# Design review: a nanobody against albonoursin synthase

Target, bacterial albonoursin synthase: MKFIELAEKRCSIRSFKPDPVPDVLLNEVLTAGSLAPTAKNLQPFQFIVVRAESGLDALSAAYPAPFLREAPVVIVVCVEAEKGWVRKRHDNKNYAEVDAAIAADHMTLAAADLGLGTCWIGAFDPGAVSEAMGLPDGVEPITMLPLGYPNMAGLAKIRKPLEDLVRYEHW

Starting nanobody: QVQLQESGGGLVQPGGSLRLSCAASGSSSIIYGMGWYRQPPGKQREWVATIQTDGRAKYADSVKGRFAISRDNAKNTVYLQMNDLKPEDTAVYYCNADVDFDVSWGQGTQVTVSS

Here is the predicted structure of the unmutated complex.
Amino acid sequence: MKFIELAEKRCSIRSFKPDPVPDVLLNEVLTAGSLAPTAKNLQPFQFIVVRAESGLDALSAAYPAPFLREAPVVIVVCVEAEKGWVRKRHDNKNYAEVDAAIAADHMTLAAADLGLGTCWIGAFDPGAVSEAMGLPDGVEPITMLPLGYPNMAGLAKIRKPLEDLVRYEHW
Amino acid sequence: QVQLQESGGGLVQPGGSLRLSCAASGSSSIIYGMGWYRQPPGKQREWVATIQTDGRAKYADSVKGRFAISRDNAKNTVYLQMNDLKPEDTAVYYCNADVDFDVSWGQGTQVTVSS
Repeated sequence: MKFIELAEKRCSIRSFKPDPVPDVLLNEVLTAGSLAPTAKNLQPFQFIVVRAESGLDALSAAYPAPFLREAPVVIVVCVEAEKGWVRKRHDNKNYAEVDAAIAADHMTLAAADLGLGTCWIGAFDPGAVSEAMGLPDGVEPITMLPLGYPNMAGLAKIRKPLEDLVRYEHW
Repeated sequence: QVQLQESGGGLVQPGGSLRLSCAASGSSSIIYGMGWYRQPPGKQREWVATIQTDGRAKYADSVKGRFAISRDNAKNTVYLQMNDLKPEDTAVYYCNADVDFDVSWGQGTQVTVSS
């Protein structure tokens, strides 16, 4: 499949079949995330794979969206900000969240390529998710990715016209 | 914005039954999954059951075989039939709904199971 076709195919899935995700497919999704580019190759992220009932229950209590408990697997993408690259010579911007977001999106694309679905969840209470996952100080969740076989058709994508997003030469 | 309202809570003896209802009202947003959660006294909120638009339901182990979730899509209403109630089912019960990439909550209804 051409990459642009894959980018069109990947969409947020909010209904999942109960079928388990085979270990080989889960490993391919995680591997895709691990291959993401990172600033200075620092890789300042951790992936928590949640598939046991108790962990899924805890996440559903922490982020109580009905579709979350339906997914057989949830991947919690965490960042270790202190391990990220910082643009010290200029503005001290920390790139750790950028790195983790690229890794998470690689996982969403790989899942779609394998016939799985995901949903990028950002609207959670970080304290509740941190408590549910037992995150140590300095480790923050940036997204949760429920993962499973889709039980819905993808919604049509609505995007701004490309010319509204592109400038040439200068602002 | 969608508003959710629970009803049907109350005091019941162990072994008794209650039926909770939760009606969604407001704008004509699409409602996807709906669910029930509960917060026992002095404990954290826990998941109870969820139901999809096609009627597929999932339950926490603690309520399997005793509780049944259902929904009426025409009325945007979710129900929780609670049978064989036990003292440990005492909690404030909340419904929610997945609406337009966000989650809407009800205000909760008290269920008390006591001799």

The site spans the target's Arg14 to Pro18 loop, the stretch from Tyr63 to Ala71, and Asn151, Met152 and Leu155, with neighboring helix residues. Every structure and effect on binding here is a model's prediction, and none has been measured.

Numbering is sequential along each chain, not by an antibody scheme. All changes are in the nanobody, each made on the current lead, initially the starting design, which has no reliably modelled pose.

## 1. G33E/N96Q

Gly33 in CDR1 and Asn96 in CDR3 have no dependable contacts. Adding an acid at one and lengthening the amide at the other is predicted to diminish binding. The pose stays uncertain, so contacts offer no explanation.

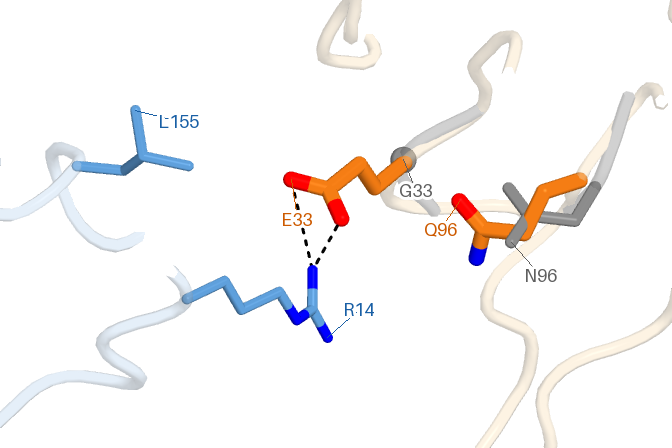
G33E/N96Q near target Arg14 and Leu155, with the old binder laid onto the new pose, old side chains gray, new ones orange and target residues blue. Each close-up shows one of several predicted models, with close polar atoms joined by dashes; the description keeps to bonds found in a majority of the models.

## 2. G35Q

Gly35 of CDR1, also without known partners, gains a polar side chain. Predicted binding diminishes, and the nanobody still finds no settled position.

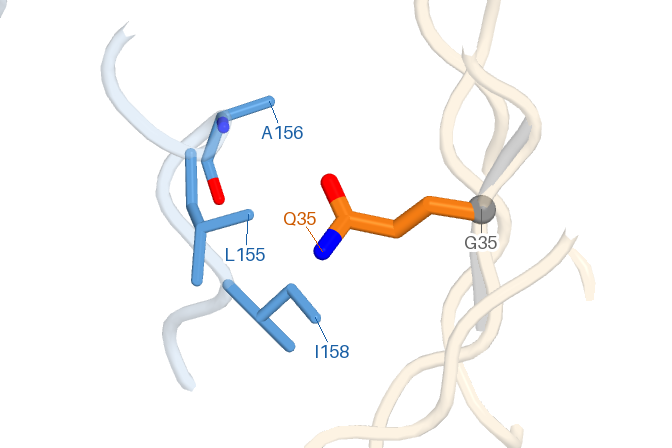
G35Q near target Leu155, Ala156 and Ile158, with the old binder laid onto the new pose.

## 3. K58T

Lys58 in CDR2, whose contacts are unresolved, becomes a short, neutral threonine. This is predicted to diminish binding, with no trustworthy pose to show why.

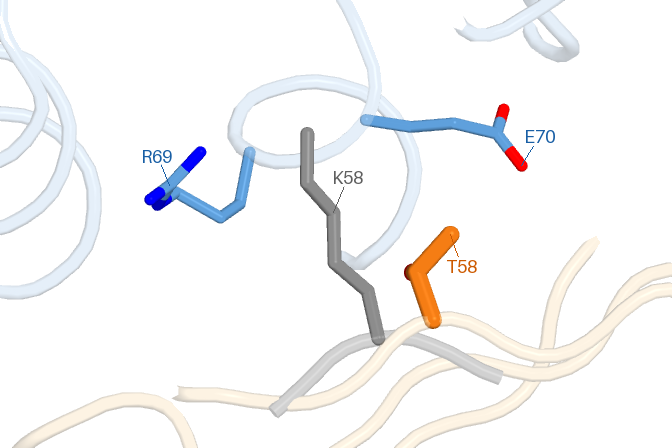
K58T with target Arg69 and Glu70.

## 4. D54E/R56G

Neither Asp54 nor Arg56 in CDR2 can yet be placed against the target. Extending the acid and removing the basic side chain is expected to diminish binding. Placement remains unclear.

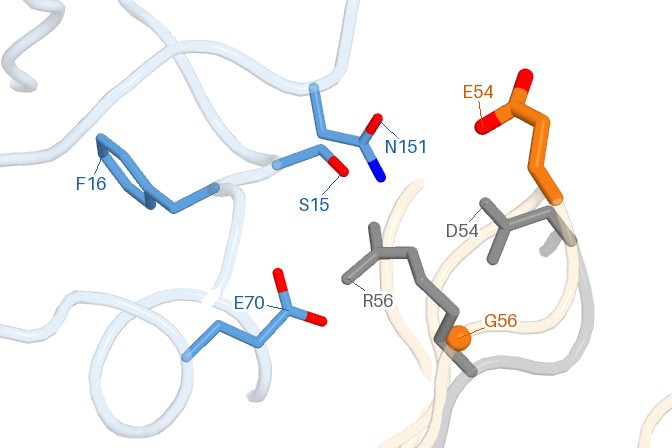
D54E/R56G with target Ser15, Phe16, Glu70 and Asn151.

## 5. D98V/F101K

In CDR3, Asp98 turns hydrophobic and Phe101 turns basic; neither has established contacts. The pair is predicted to diminish binding and leaves the pose undefined.

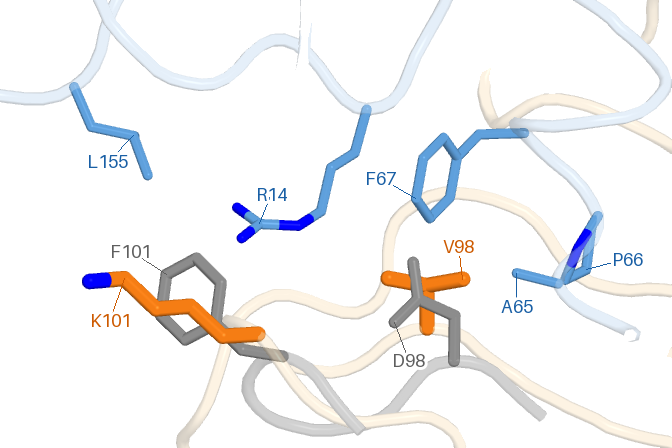
D98V/F101K with target Arg14, Ala65 to Phe67, and Leu155.

## 6. D100G

Asp100 in CDR3, likewise unplaced, loses its side chain. The change is predicted to boost binding and becomes the current lead.

A credible pose appears, with the backbone of Gly100 hydrogen-bonded to target Arg14. Glycine may let the loop bend in a way that aspartate disfavors.

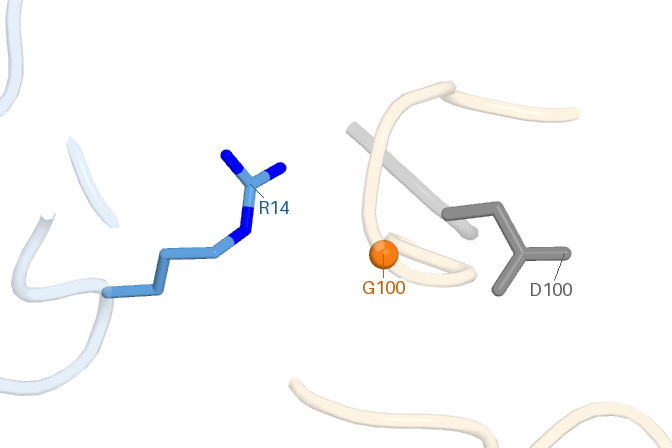
D100G with target Arg14.

## 7. D98F/V103I

In CDR3, Asp98 forms a salt bridge with target Arg14 and rests on Pro66, while Val103 touches target Ala65. Replacing both with larger hydrophobic residues is predicted to boost binding greatly, and both are carried forward.

Phe98 lies against the target's Arg14, Ala65 and Phe67, and Ile103 covers its Tyr63, Pro64 and Ala65. Binder Tyr32 now meets Arg14, and binder Gln52 hydrogen-bonds to target Ser15 and the Phe16 backbone. Binder Arg56 gives up its bond to that backbone and its salt bridge with target Glu70, and Gly100 loses its bond to Arg14. Burying this largely nonpolar patch probably outweighs the lost polar contacts, though neither change can take sole credit.

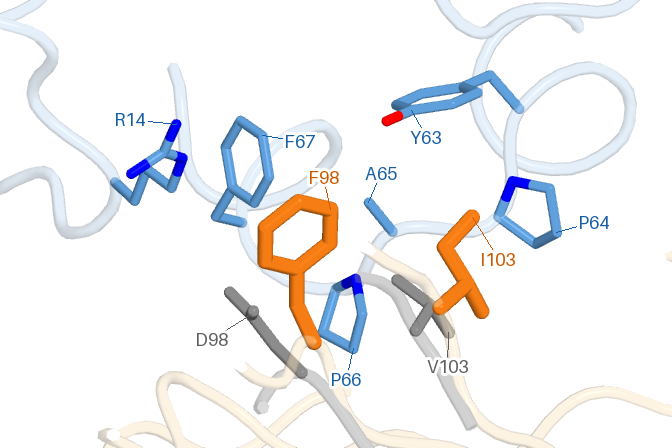
D98F/V103I with target Arg14 and Tyr63 to Phe67.

## 8. V99T/F101Y

Val99 has no lasting target contact, and its CDR3 neighbor Phe101 only grazes target Arg14. Giving each a hydroxyl is predicted to diminish binding.

Tyr101 reaches target Leu155, while Thr99 stays unengaged. In CDR2, Arg56 recovers its earlier bonds and Lys58 meets target Arg69, but Gln52 loses its hydrogen bonds to the target's Ser15, Phe16 and Asn151. That trade may account for the decline.

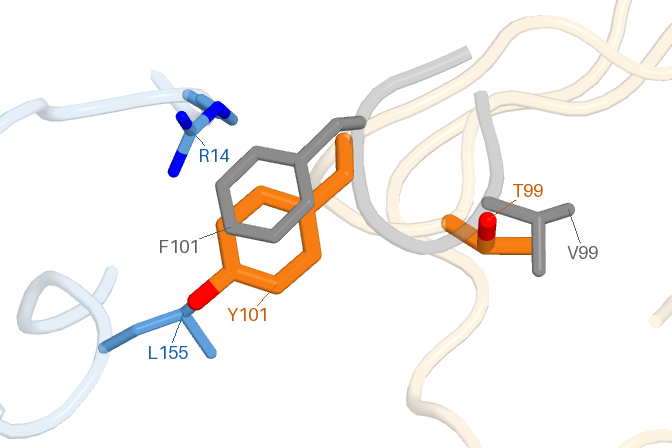
V99T/F101Y with target Arg14 and Leu155.

## 9. R56Y/F98L

Arg56 sits against target Pro18, and Phe98 against target Arg14, Ala65 and Phe67. With tyrosine and leucine in their places, predicted binding diminishes.

Tyr56 keeps the Pro18 contact. Leu98 no longer reaches Ala65, and binder Ile103 slips off target Pro64, although binder Phe101 settles on Arg14. Poorer filling at position 98 is plausible, but the two changes are not separated.

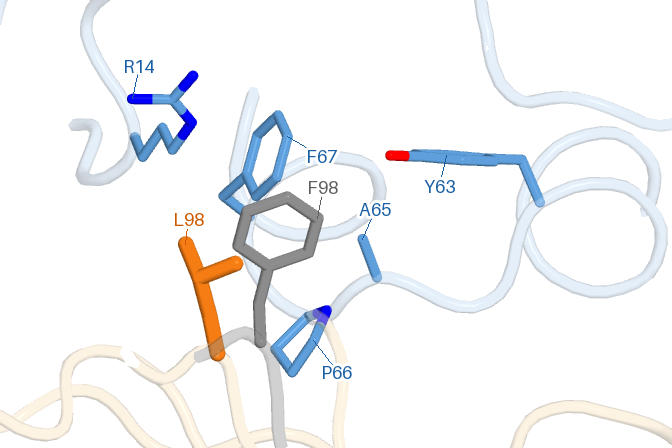
The F98L change with target Arg14, Tyr63 and Ala65 to Phe67.

## 10. R56S

Arg56, lying on target Pro18, shrinks to serine. This is predicted to boost binding, and the variant takes over as the current lead.

Ser56 merely brushes target Asn151, so new contacts do not explain the gain. Removing a positive charge near target Lys17, after its salt bridge has gone, may help.

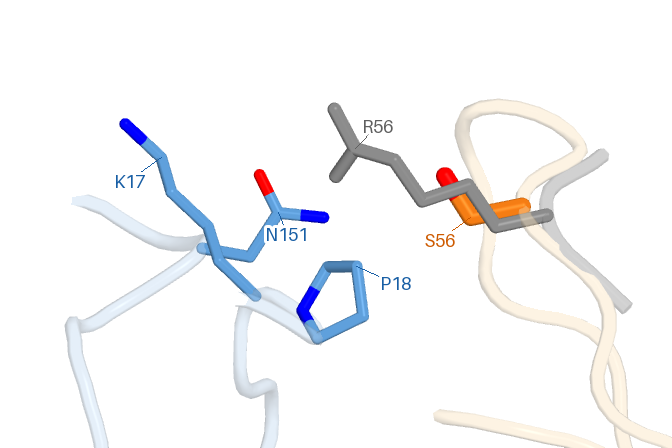
R56S with target Lys17, Pro18 and Asn151.

## 11. T50E

Thr50 in CDR2 rests on target Pro66. Glutamate here is predicted to diminish binding sharply.

The model can no longer place the nanobody reliably. A longer, charged side chain is probably hard to bury against the nonpolar proline ring.

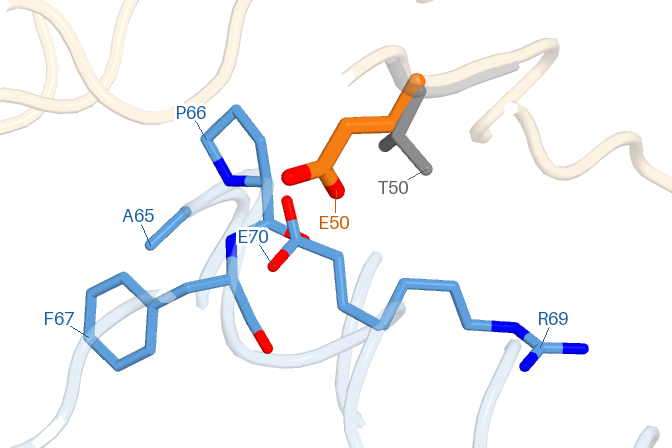
T50E laid onto the earlier design's pose, with target Ala65 to Phe67, Arg69 and Glu70.

## 12. N96D

Asn96 hydrogen-bonds to the backbone of target Pro64 and touches Pro66. Swapping its amide for an acid greatly diminishes predicted binding.

Asp96 still touches Pro66 but loses the hydrogen bond, and a new one from binder Tyr37 to target Ser60 does not compensate. Proline's backbone can only accept a hydrogen bond, so the likely problem is a carboxylate where a donor is needed.

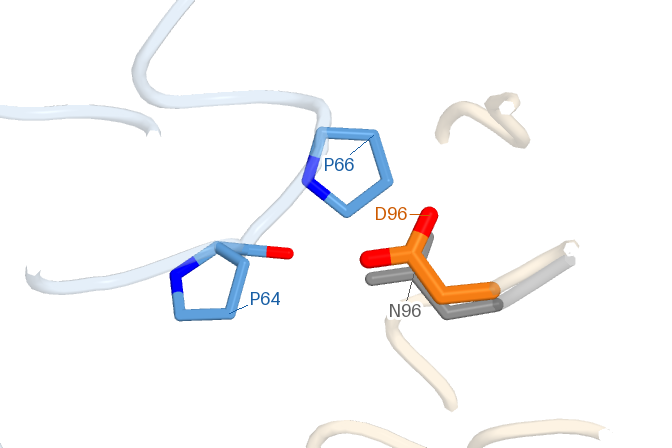
N96D with target Pro64 and Pro66.

## 13. I103L

Ile103, spanning target Tyr63, Pro64 and Ala65, becomes its isomer leucine. Predicted binding is essentially unchanged, and isoleucine stays.

Leu103 holds Pro64 and Ala65 but not Tyr63, suggesting that the exact branching matters little here.

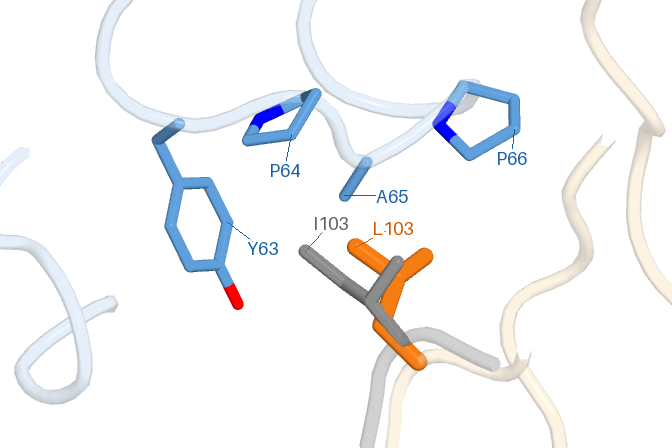
I103L with target Tyr63 to Pro66.

## 14. G35P

Gly35 lies just within reach of target Pro66. Proline in its place is predicted to diminish binding.

Pro35 presses on Pro66, as does binder Phe98, while binder Thr50 and Asn96 lose their packing there. Binder Tyr32 shifts from target Arg14 to Ser15, and Tyr37 bonds to target Ser60. The ring seems to displace useful neighbors and may also strain the nanobody's strand.

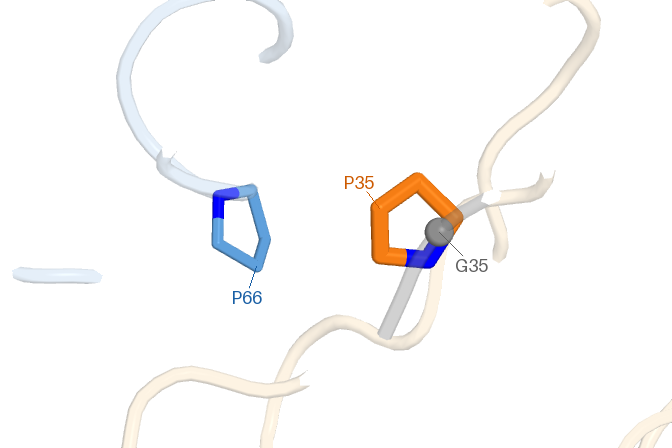
G35P with target Pro66.

## 15. F98M

Phe98, which contacts target Arg14, Ala65 and Phe67, becomes a flexible methionine. A large drop in binding is predicted.

Met98 retains only Phe67. Binder Tyr32 leaves Arg14 and Ile103 leaves target Pro64, while binder Phe101 and Trp47 pick up target Arg14 and Ser60, respectively. This single change suggests that the flat ring both fills the patch and supports nearby contacts, consistent with the leucine variant.

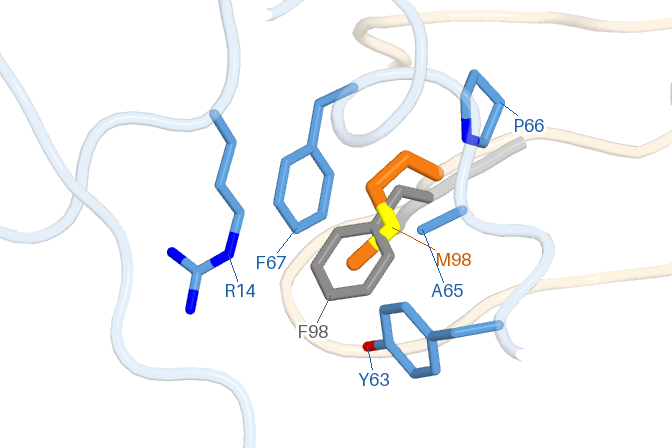
F98M with target Arg14, Tyr63 and Ala65 to Phe67.

## 16. Q52Y

Gln52 in CDR2 hydrogen-bonds to the target's Ser15, Asn151 and Phe16 backbone, and lies against its Glu70. Tyrosine here is predicted to diminish binding substantially.

Tyr52 stays on Glu70 and bonds to its backbone, but the original hydrogen bonds vanish, and binder Tyr32 parts from target Met152. A bulky phenol apparently cannot replace an amide that donates and accepts in several directions.

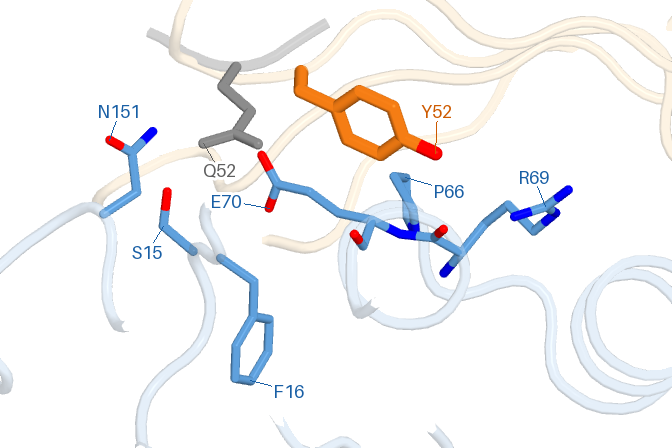
Q52Y with target Ser15, Phe16, Pro66, Arg69, Glu70 and Asn151.

## 17. S56M/A57S

In CDR2, Ser56 skims target Asn151 and Ala57 has no persistent contact. Methionine and serine at these positions are predicted to boost binding, and both enter the current lead.

Met56 rests on target Pro18, Ser57 remains free of the target, and binder Gln52 adds a hydrogen bond to target Glu70. Methionine may recover arginine's packing without its charge, though Ser57 could contribute through loop shape.

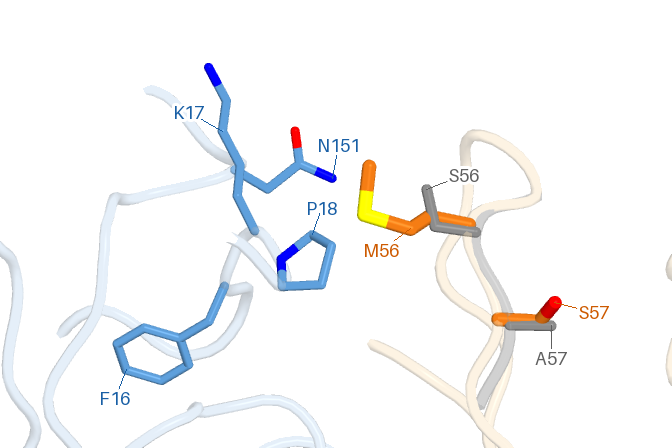
S56M/A57S with target Phe16 to Pro18 and Asn151.

## 18. Y32D/N96V

Tyr32 in CDR1 lies against target Arg14 and Met152, while Asn96 bonds to the target's Pro64 backbone and touches Pro66. Changing them to aspartate and valine is predicted to diminish binding severely.

No reliable pose survives. Losing the aromatic surface, the hydrogen bond donor or both could be responsible.

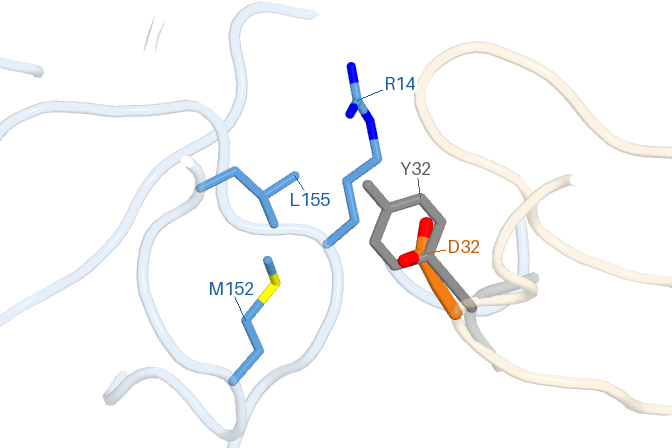
The Y32D change laid onto the earlier design's pose, with target Arg14, Met152 and Leu155.

## The best design

The best design comes from trial 17: QVQLQESGGGLVQPGGSLRLSCAASGSSSIIYGMGWYRQPPGKQREWVATIQTDGMSKYADSVKGRFAISRDNAKNTVYLQMNDLKPEDTAVYYCNAFVGFDISWGQGTQVTVSS

It differs from the start by R56M/A57S/D98F/D100G/V103I, has a confidently modelled interface, and is predicted to bind far better.

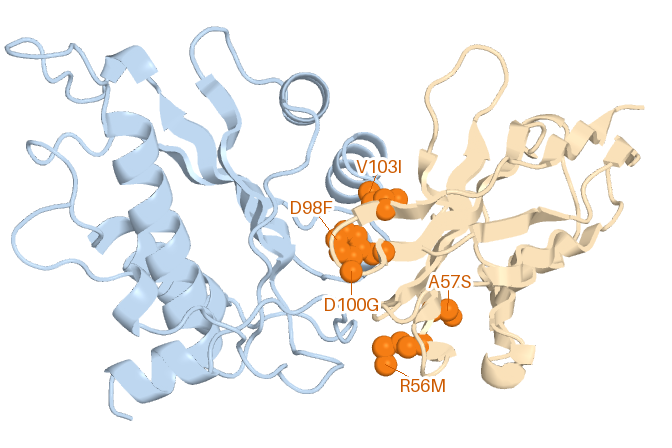
The final complex, with the target pale blue, the binder pale orange and side chains that differ from the start as orange spheres.

## What this target wants

The predictions favor nonpolar cover over the target's Tyr63 to Phe67 stretch: an aromatic ring at binder position 98, also reaching target Arg14, and isoleucine or leucine at 103. Framework Tyr37 and Trp105 add packing on target Pro64. Around target Pro66, they favor the binder's compact Gly35 and Thr50, with Asn96 donating a hydrogen bond to the Pro64 backbone.

At the polar part of the site, the favored residue is binder Gln52, linking the target's Ser15, Phe16, Glu70 and Asn151. Glycine is preferred to aspartate at 100, and serine or methionine to arginine at 56, with methionine tested only alongside Ser57. Binder Tyr32 covers target Arg14 and Met152, though it is never changed alone.

The predictions argue against acids at binder positions 50 and 96, proline at 35, tyrosine at 52, and giving up the ring at 98, even when such changes bring new contacts.